# Side-chain swaps in a minibinder against ErfK/YbiS/YcfS/YnhG

The target is ErfK/YbiS/YcfS/YnhG from Actinomycetes.

Target sequence: MTSAATPRRRAVLRAALAGSLAGALAACSGSEDAEPSGESAGDGAGTTEPEEGAGSAEQSSDPEATSAEAARPETIVATALVDQLQVFAEPEDMDAVGESREPEMVLDRTERTTGQLVLLALQTGDVWTQVQLPVRPNGSTGWVRSNQVSHSGHSFRIDVDLAGHEIVVTNAGTEVARTPVGVGRSDRPTPGGDYFVTELLQPPDPDGIYGPYAYGLSGYSDVVMDFRGGEGVIGIHGTNEPELIGTDVSSGCIRMDNAEIVRLVEQVGLPLGTPVTIRA

Starting binder: PNEEDAKLIDPKDPVMQLFILRLFVLFMRTGMTEYEFARKKLPELSDREVNAIAYYIAKNREADERR

Predicted structure:
Amino acid sequence: MTSAATPRRRAVLRAALAGSLAGALAACSGSEDAEPSGESAGDGAGTTEPEEGAGSAEQSSDPEATSAEAARPETIVATALVDQLQVFAEPEDMDAVGESREPEMVLDRTERTTGQLVLLALQTGDVWTQVQLPVRPNGSTGWVRSNQVSHSGHSFRIDVDLAGHEIVVTNAGTEVARTPVGVGRSDRPTPGGDYFVTELLQPPDPDGIYGPYAYGLSGYSDVVMDFRGGEGVIGIHGTNEPELIGTDVSSGCIRMDNAEIVRLVEQVGLPLGTPVTIRA
Amino acid sequence: PNEEDAKLIDPKDPVMQLFILRLFVLFMRTGMTEYEFARKKLPELSDREVNAIAYYIAKNREADERR
């Protein structure tokens, strides 16, 4: 990203977006610089179960021990410390013949709308961290070097019931939100699966189709490929058609009432990297 | 602004419009025109498709300016 002209012409939008998001949502750790990133499509095969990493002490709801004073969070978020985050298929420096491994893909923090490259960590170790990837196919995983990410924790979860048209948000098992949603129609379904929140955007027109806020998820529509390689990213956002909430009306995104998404953003403080389970 | 080409995008399609919103946010970091940005970001699209994307990026810019 060159430094040409961007801050001088668009400071108003950048400042408003950063201020709103940072104030309401950014209880997360990590770099907060807003830079776009380019997505390298990888077919990272998450077929091999990685070894459980040493140095990770996942013990949710466990009583505090004397030397481990903080309660362990249910979710670990890995936030890139570098602009070009290399993602590897295996947590090893060398392949079977002794050659240095090449990355399967590179995720570019400068291409992220928030300027943060936030990933859901699946396993953490001293050297390698396994992460869920925001790429096709849905559910892709990979390994990043632990010294190239910061680790932070939270206990939020989002559960979406497509048949029941409902979203539930919990924090450490306690329900903090439950509200009806609109979901994808049968010819453009919202895909079931496990995802995470990758970004939060504040649309310029809060009365428009997205309402006042839009979360982007790590997941992609199986059907919507508009414009020959348009992303098809699934989102959770507000709406200007609140009467359609509770129905199958969208092209794959999850719609909720504007007051509810405002509450999630501004009162609950739902962080980036929150896991999302979408159940058919 | 090519309104004919804009018909290639359903303005009520939230998935497509979320993609446009993400492009808009990135566009605002540049000094390019909407067309220049869309062409650079999506080099494999036809001229008509790029025009459609640029049209909706501009709509977001106009809405932002009214805030």
């Amino acid at each position: 990203m060159t430094s040409a002209a961007t801050p001088r012409r668009r400071a108003v939008l950048r400042a408003a977006l950063a201020g709103s998001l940072a104030g309401a949502l950014a209880a997360c750790s990590g770099s907060e610089d807003a830079e776009p990133s380019g997505e390298s499509a990888g077919d990272g095969a998450g077929t091999t179960e990685p070894e459980e990493g040493a140095g990770s002490a996942e013990q949710s709801s466990d009583p505090e021990a004397t030397s481990a004073e903080a309660a362990r969070p249910e979710t670990i978020v890995a936030t890139a410390l570098v602009d070009q985050l290399q993602v590897f298929a295996e947590p090893e420096d060398m392949d079977a013949v002794g050659e240095s491994r090449e990355p399967e893909m590179v995720l570019d923090r400068t291409e992220r709308t928030t300027g943060q490259l936030v990933l859901l960590a699946l396993q953490t170790g001293d050297v390698w961290t396994q992460v869920q990837l925001p790429v096709r196919p849905n559910g892709s995983t990979g390994w990043v070097r632990s010294n190239q990410v910061s680790h932070s924790g939270h206990s939020f979860r989002i559960d979406v019931d497509l048949a029941g048209h409902e979203i539930v948000v919990t924090n450490a098992g306690t329900e903090v939100a439950r509200t009806p949603v609109g979901v994808g129609r049968s010819d453009r379904p919202t895909p079931g699966g496990d995802y995470f929140v990758t970004e939060l955007l504040q649309p310029p027109d809060p009365d428009g189709i997205y309402g006042p806020y839009a979360y982007g998820l790590s997941g992609y529509s199986d059907v919507v490929m508009d414009f020959r390689g348009g992303e098809g990213v699934i989102g959770i956002h507000g709406t200007n058609e609140p009467e359609l909430i509770g129905t199958d009306v969208s092209s794959g995104c999850i719609r909720m009432d504007n007051a509810e998404i405002v509450r999630l953003v501004e009162q609950v403080g739902l962080p980036l990297g929150t896991p999302v389970t979408i159940r058919a | 602004p090519n309104e004919e080409d804009a018909k290639l995008i359903d303005p009520k399609d939230p998935v497509m419009q979320l993609f446009i919103l993400r492009l808009f946010v990135l566009f605002m970091r540049t000094g390019m025109t909407e067309y220049e940005f869309a062409r650079k970001k999506l080099p494999e699209l036809s001229d008509r498709e790029v025009n459609a994307i640029a049209y909706y990026i501009a709509k977001n810019r106009e809405a932002d300016e009214r805030r």

All structures and effects here are predictions rather than measurements, so real binding may differ.

## Leucine 21 to serine, glutamate 49 to arginine

Here leucine 21 to serine with glutamate 49 to arginine sharply lowers predicted binding. Originally, binder Leu21 in helix 2 rests against target Leu201 and Pro203, and binder Glu49 in helix 4 lies against target Phe227. The variant cannot be placed reliably, so its contacts are unknown. A small polar serine probably suits that nonpolar patch poorly, but either swap could be responsible. The starting binder remains the working design.

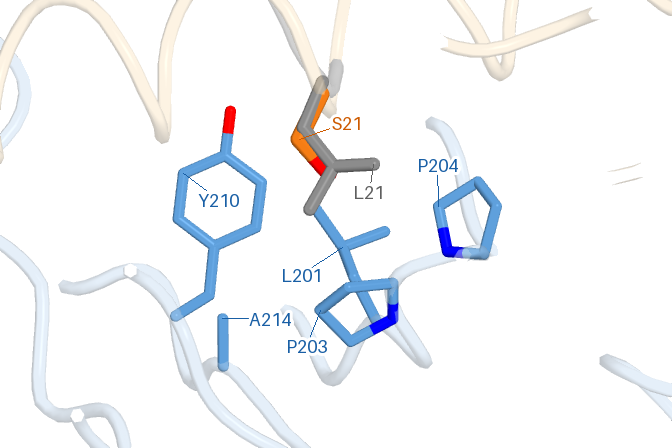
Leucine 21 to serine, overlaid on the earlier pose, with the old side chain gray, the new one orange and target residues including Leu201 and Pro203 blue. Throughout, dashed lines are the polar contacts of just the one model drawn; the text counts only contacts that most of the models share.

## Valine 15 to isoleucine, methionine 28 to arginine

Per the model, valine 15 to isoleucine with methionine 28 to arginine probably leaves recognition of the target intact. Both sit in helix 2. Isoleucine touches target Val224, Gly232 and Ser251 just as valine does, and neither residue at binder position 28 makes a lasting contact. The pose shifts, but neither swap is kept.

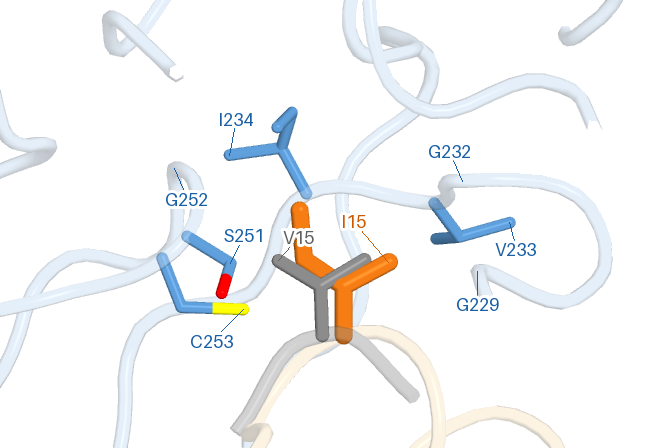
Valine 15 to isoleucine beside target Gly232, Val233 and Ser251.

## Glycine 31 to aspartate, arginine 67 to tryptophan

Introducing glycine 31 to aspartate and arginine 67 to tryptophan is expected to leave binding about the same. Binder loop position 31 has no stable partner before or after. At the binder's tail, Trp67 trades arginine's contact with target Pro204 for one with target Arg10, apparently an even exchange. The working design stays unchanged.

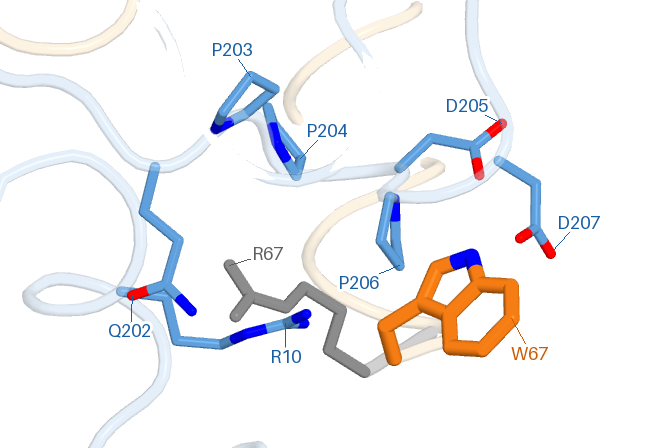
Arginine 67 to tryptophan with target Arg10 and the stretch from Gln202 to Asp207.

## Aspartate 64 to tyrosine

Here aspartate 64 to tyrosine keeps predicted binding steady. Either side chain at this helix 4 position leans on target Pro204. Aromatic rings often stack well on proline, but that offers no evident advantage here, and the swap is dropped.

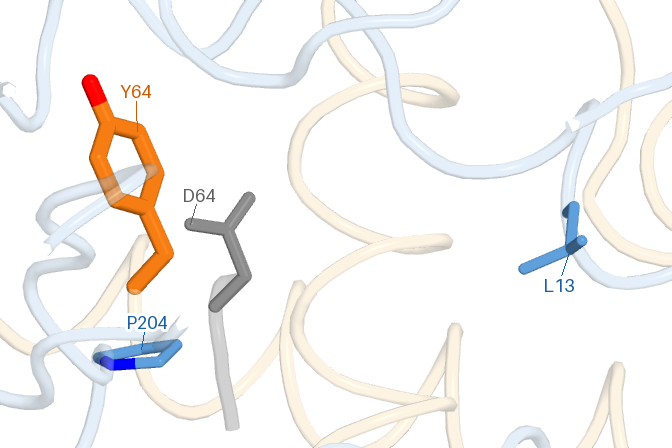
Aspartate 64 to tyrosine with target Leu13 and Pro204.

## Isoleucine 9 to arginine, valine 15 to methionine

The model suggests that isoleucine 9 to arginine with valine 15 to methionine makes little difference to recognition. Binder loop residue 9 leaves target Phe227, instead touching Gly229 and forming a backbone-to-backbone hydrogen bond with Arg228. Binder Met15 keeps valine's partners and also reaches target Ser221, Ile234, Gly252 and Cys253.

As the pose shifts, however, binder Met16 loses target Phe227 and binder Arg22 loses target Thr113, so gains and losses may cancel. Neither swap carries forward.

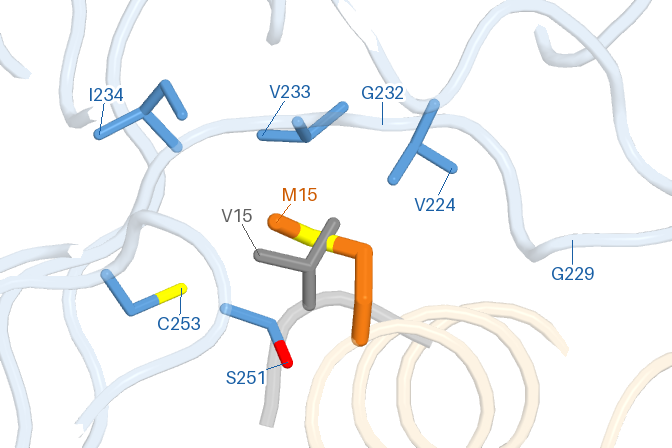
Valine 15 to methionine among target Val224, Ile234, Ser251 and Cys253.

## Methionine 16 to isoleucine, phenylalanine 27 to tryptophan

Introducing methionine 16 to isoleucine and phenylalanine 27 to tryptophan is predicted to raise binding. In helix 2, residue 16 moves from target Phe227 to Arg228, while residue 27 has no persistent target contact in either form. The binder resettles, bringing its Val25 against target Leu201 and its Arg29 against target Thr114.

The benefit may come from how the helix sits, though it cannot be assigned to either swap alone. Both enter the working design.

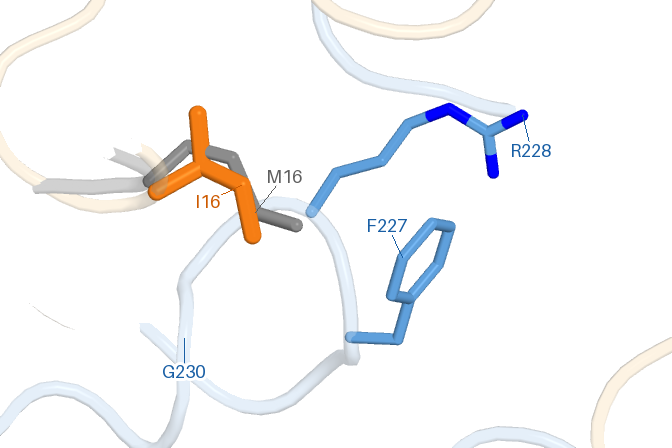
Methionine 16 to isoleucine near target Phe227, Arg228 and Gly230, with the old binder overlaid on the new pose.

## Arginine 22 to methionine, aspartate 64 to methionine

Here arginine 22 to methionine with aspartate 64 to methionine lowers predicted binding. Binder Arg22 in helix 2 forms a salt bridge with target Glu199 and lies against Thr113, Leu201 and Val233. Methionine keeps much of that packing and touches the target's Leu21, but loses Thr113 and the charge pairing. Binder Met64 only grazes target Pro204.

The missing salt bridge is a plausible cause, although the second swap may contribute. Both are discarded.

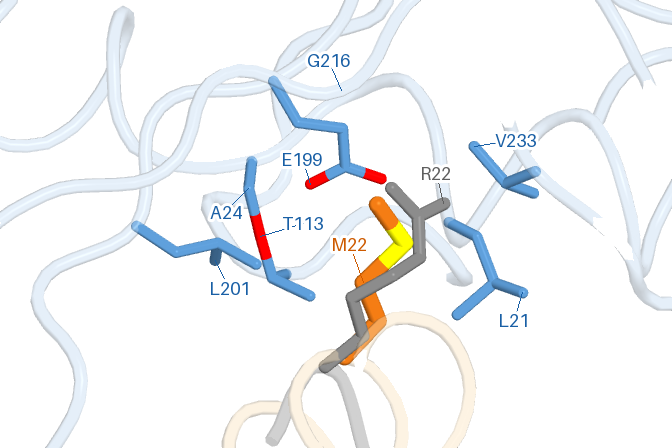
Arginine 22 to methionine among target Thr113, Glu199, Leu201 and Val233.

## Arginine 22 to asparagine

Per the model, arginine 22 to asparagine probably impairs recognition severely, and no dependable bound arrangement emerges. Asparagine is neutral like methionine, but also shorter and more polar, so it probably sacrifices the packing on target Leu201 and Val233 along with the bridge to Glu199. Both reach and charge appear to matter. The working design keeps Arg22.

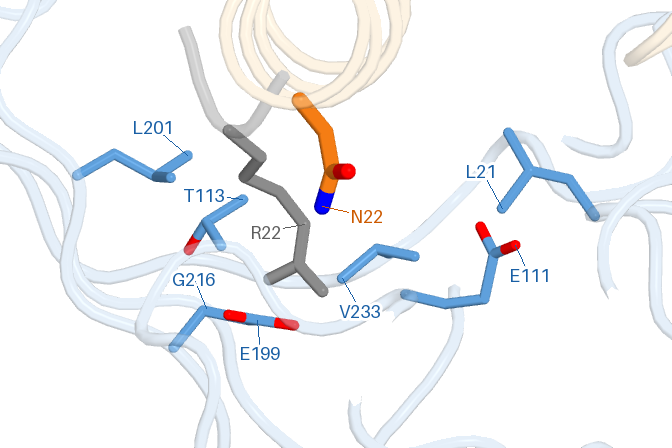
Arginine 22 to asparagine with target Thr113, Glu199, Leu201 and Val233.

## Glutamate 44 to isoleucine

Introducing glutamate 44 to isoleucine is expected to lower binding. This binder loop glutamate has no regular target partner, and isoleucine merely brushes target Arg228. The pose shifts, with binder Phe19 trading target Gly230 for Asp226, but the contacts do not clearly explain the decline. Glu44 stays.

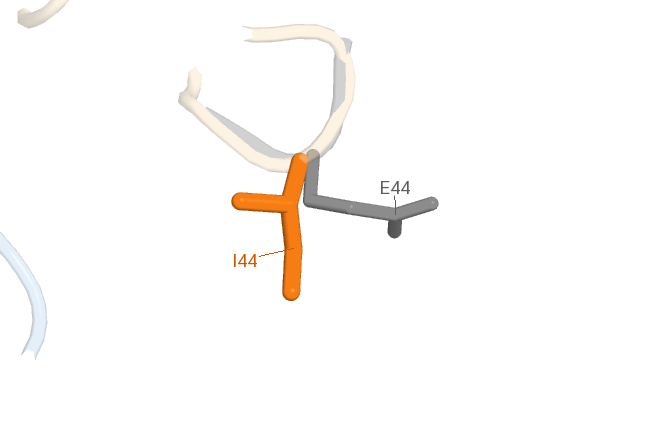
Glutamate 44 to isoleucine, with the old binder overlaid on the new pose and no target residue near enough to show.

## Valine 15 to serine, glutamate 49 to isoleucine

Here valine 15 to serine with glutamate 49 to isoleucine greatly weakens predicted binding. In the working design, Val15 touches target Gly229 and Ser251, while Glu49 rests on target Phe227 and forms a salt bridge with Arg228. The variant has no trustworthy placement. Lost nonpolar packing, lost charge pairing or both could explain this, and neither swap is kept.

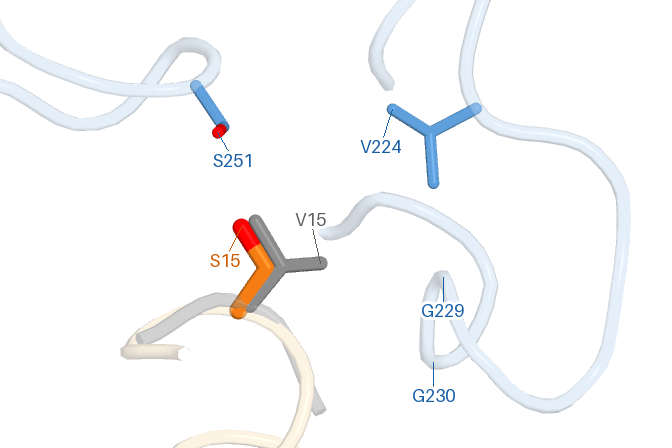
Valine 15 to serine, overlaid on the earlier pose, near target Val224, Gly229, Gly230 and Ser251.

## Proline 14 to aspartate

Per the model, proline 14 to aspartate probably enhances recognition by a wide margin. At the start of helix 2, proline touches target Tyr210 and shares a backbone hydrogen bond with it. Aspartate retains that bond and adds another to target Ser251. It also forms a salt bridge with target Arg255, hydrogen-bonds to His237 and fits against Ser250 and Cys253.

Next door, binder Asp13 and Val15 gain hydrogen bonds to target Ser251. The likely explanation is that a carboxylate satisfies a polar, positively charged pocket in a way proline cannot. Asp14 joins the working design.

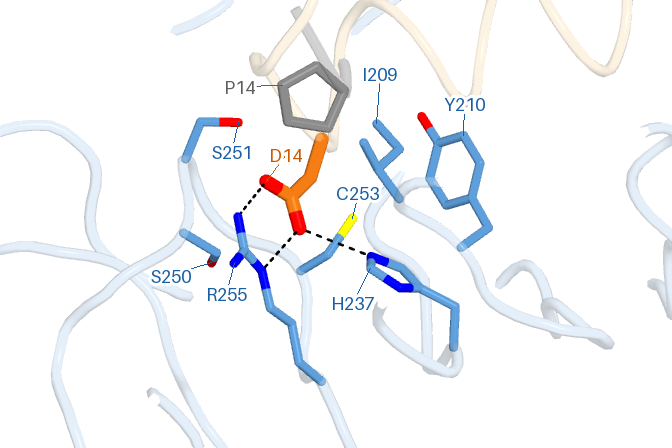
Proline 14 to aspartate among target Tyr210, His237, Ser251, Cys253 and Arg255.

## Arginine 67 to tryptophan

Introducing arginine 67 to tryptophan, this time alone, is predicted to leave binding intact. Binder Arg67 hydrogen-bonds to the backbone of target Pro203 and Pro204, whereas tryptophan bonds to target Asp205 and lies against Pro206 and Asp207. The tail again seems able to change partners at little cost or benefit. Arg67 is retained.

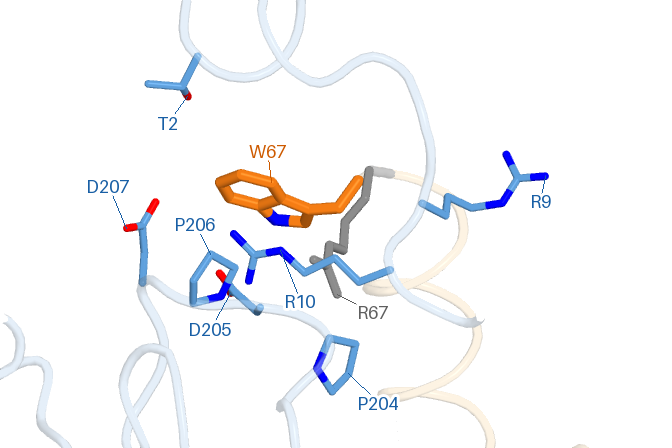
Arginine 67 to tryptophan beside target Pro204, Asp205, Pro206 and Asp207.

## Isoleucine 16 to methionine, aspartate 64 to tyrosine

Here isoleucine 16 to methionine with aspartate 64 to tyrosine holds modelled binding level. Binder Ile16 now touches target Val224, and the restored methionine returns to Phe227. Binder position 64 stays on target Pro204. This suggests isoleucine is not essential with Trp27 and Asp14 present, though it does not establish which swap drives the earlier gain from positions 16 and 27. The working design is unchanged.

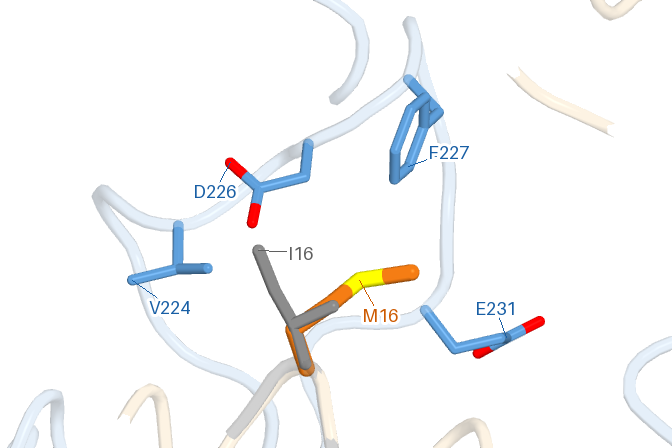
Isoleucine 16 to methionine near target Val224, Asp226, Phe227 and Glu231.

## Lysine 40 to leucine

According to the model, lysine 40 to leucine probably leaves recognition as it is. Neither side chain at this helix 3 position holds a contact with the target, which fits the neutral result. The swap is not adopted.

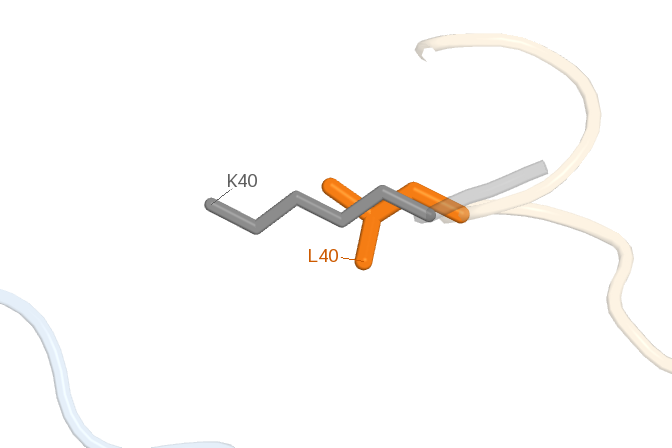
Lysine 40 to leucine, with no target residue close enough to appear.

## Aspartate 14 to glutamine, isoleucine 53 to phenylalanine

Introducing aspartate 14 to glutamine and isoleucine 53 to phenylalanine is expected to lower binding steeply. Binder Gln14 keeps the backbone bonds to target Tyr210 and Ser251, but loses the hydrogen bond to His237, and the salt bridge with Arg255 becomes an ordinary hydrogen bond. In helix 4, Phe53 touches target Phe227 as isoleucine does.

Given the gain from aspartate alone, losing its charge is the likelier cause, though the bulkier phenylalanine cannot be excluded. Neither swap is kept.

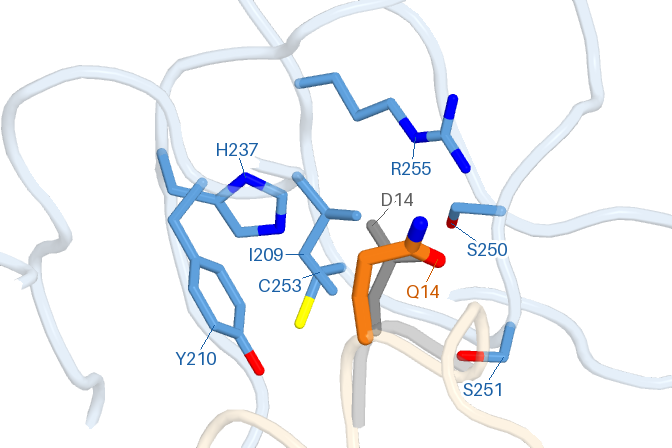
Aspartate 14 to glutamine among target Tyr210, His237, Ser251 and Arg255.

## The final design and what the target wants

The best design combines proline 14 to aspartate, methionine 16 to isoleucine and phenylalanine 27 to tryptophan. It is predicted to bind far better than the starting binder, with a confidently modelled interface.

Final binder: PNEEDAKLIDPKDDVIQLFILRLFVLWMRTGMTEYEFARKKLPELSDREVNAIAYYIAKNREADERR

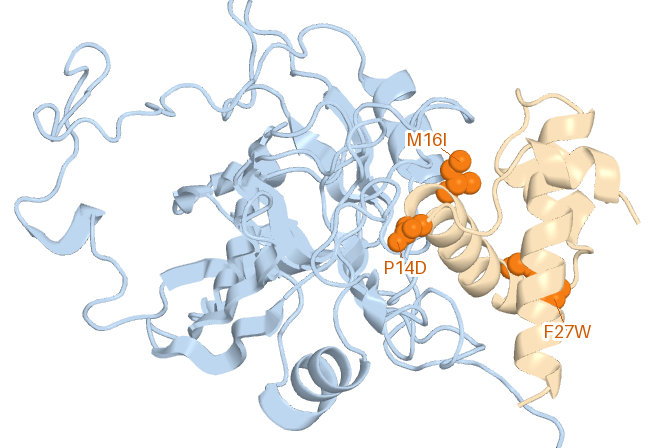
The final complex, with the target pale blue, the binder pale orange and the swapped side chains at binder positions 14, 16 and 27 as orange spheres.

The predictions favor two charged anchors on binder helix 2: an aspartate at 14 facing target His237 and Arg255, and a long, positive arginine at 22 reaching target Glu199.

Around these, they favor keeping the nonpolar packing. Binder Leu21 covers target Leu201, Pro203 and Tyr210, while position 15 appears to accept valine, isoleucine or methionine. Binder Ile9, Phe19, Leu45, Glu49 and Ile53 gather around target Phe227. Support for these choices is less direct, since it comes from contacts and paired swaps. Trp27 is likewise worth keeping, with isoleucine or probably methionine at 16.

The swaps tried at binder positions 28, 31, 40, 64 and 67 bring no predicted gain, and extra contacts alone do not ensure one. The predictions argue against neutral residues at either anchor and against isoleucine at 44. Less certainly, they also argue against serine at 15 or 21 and against replacing Glu49.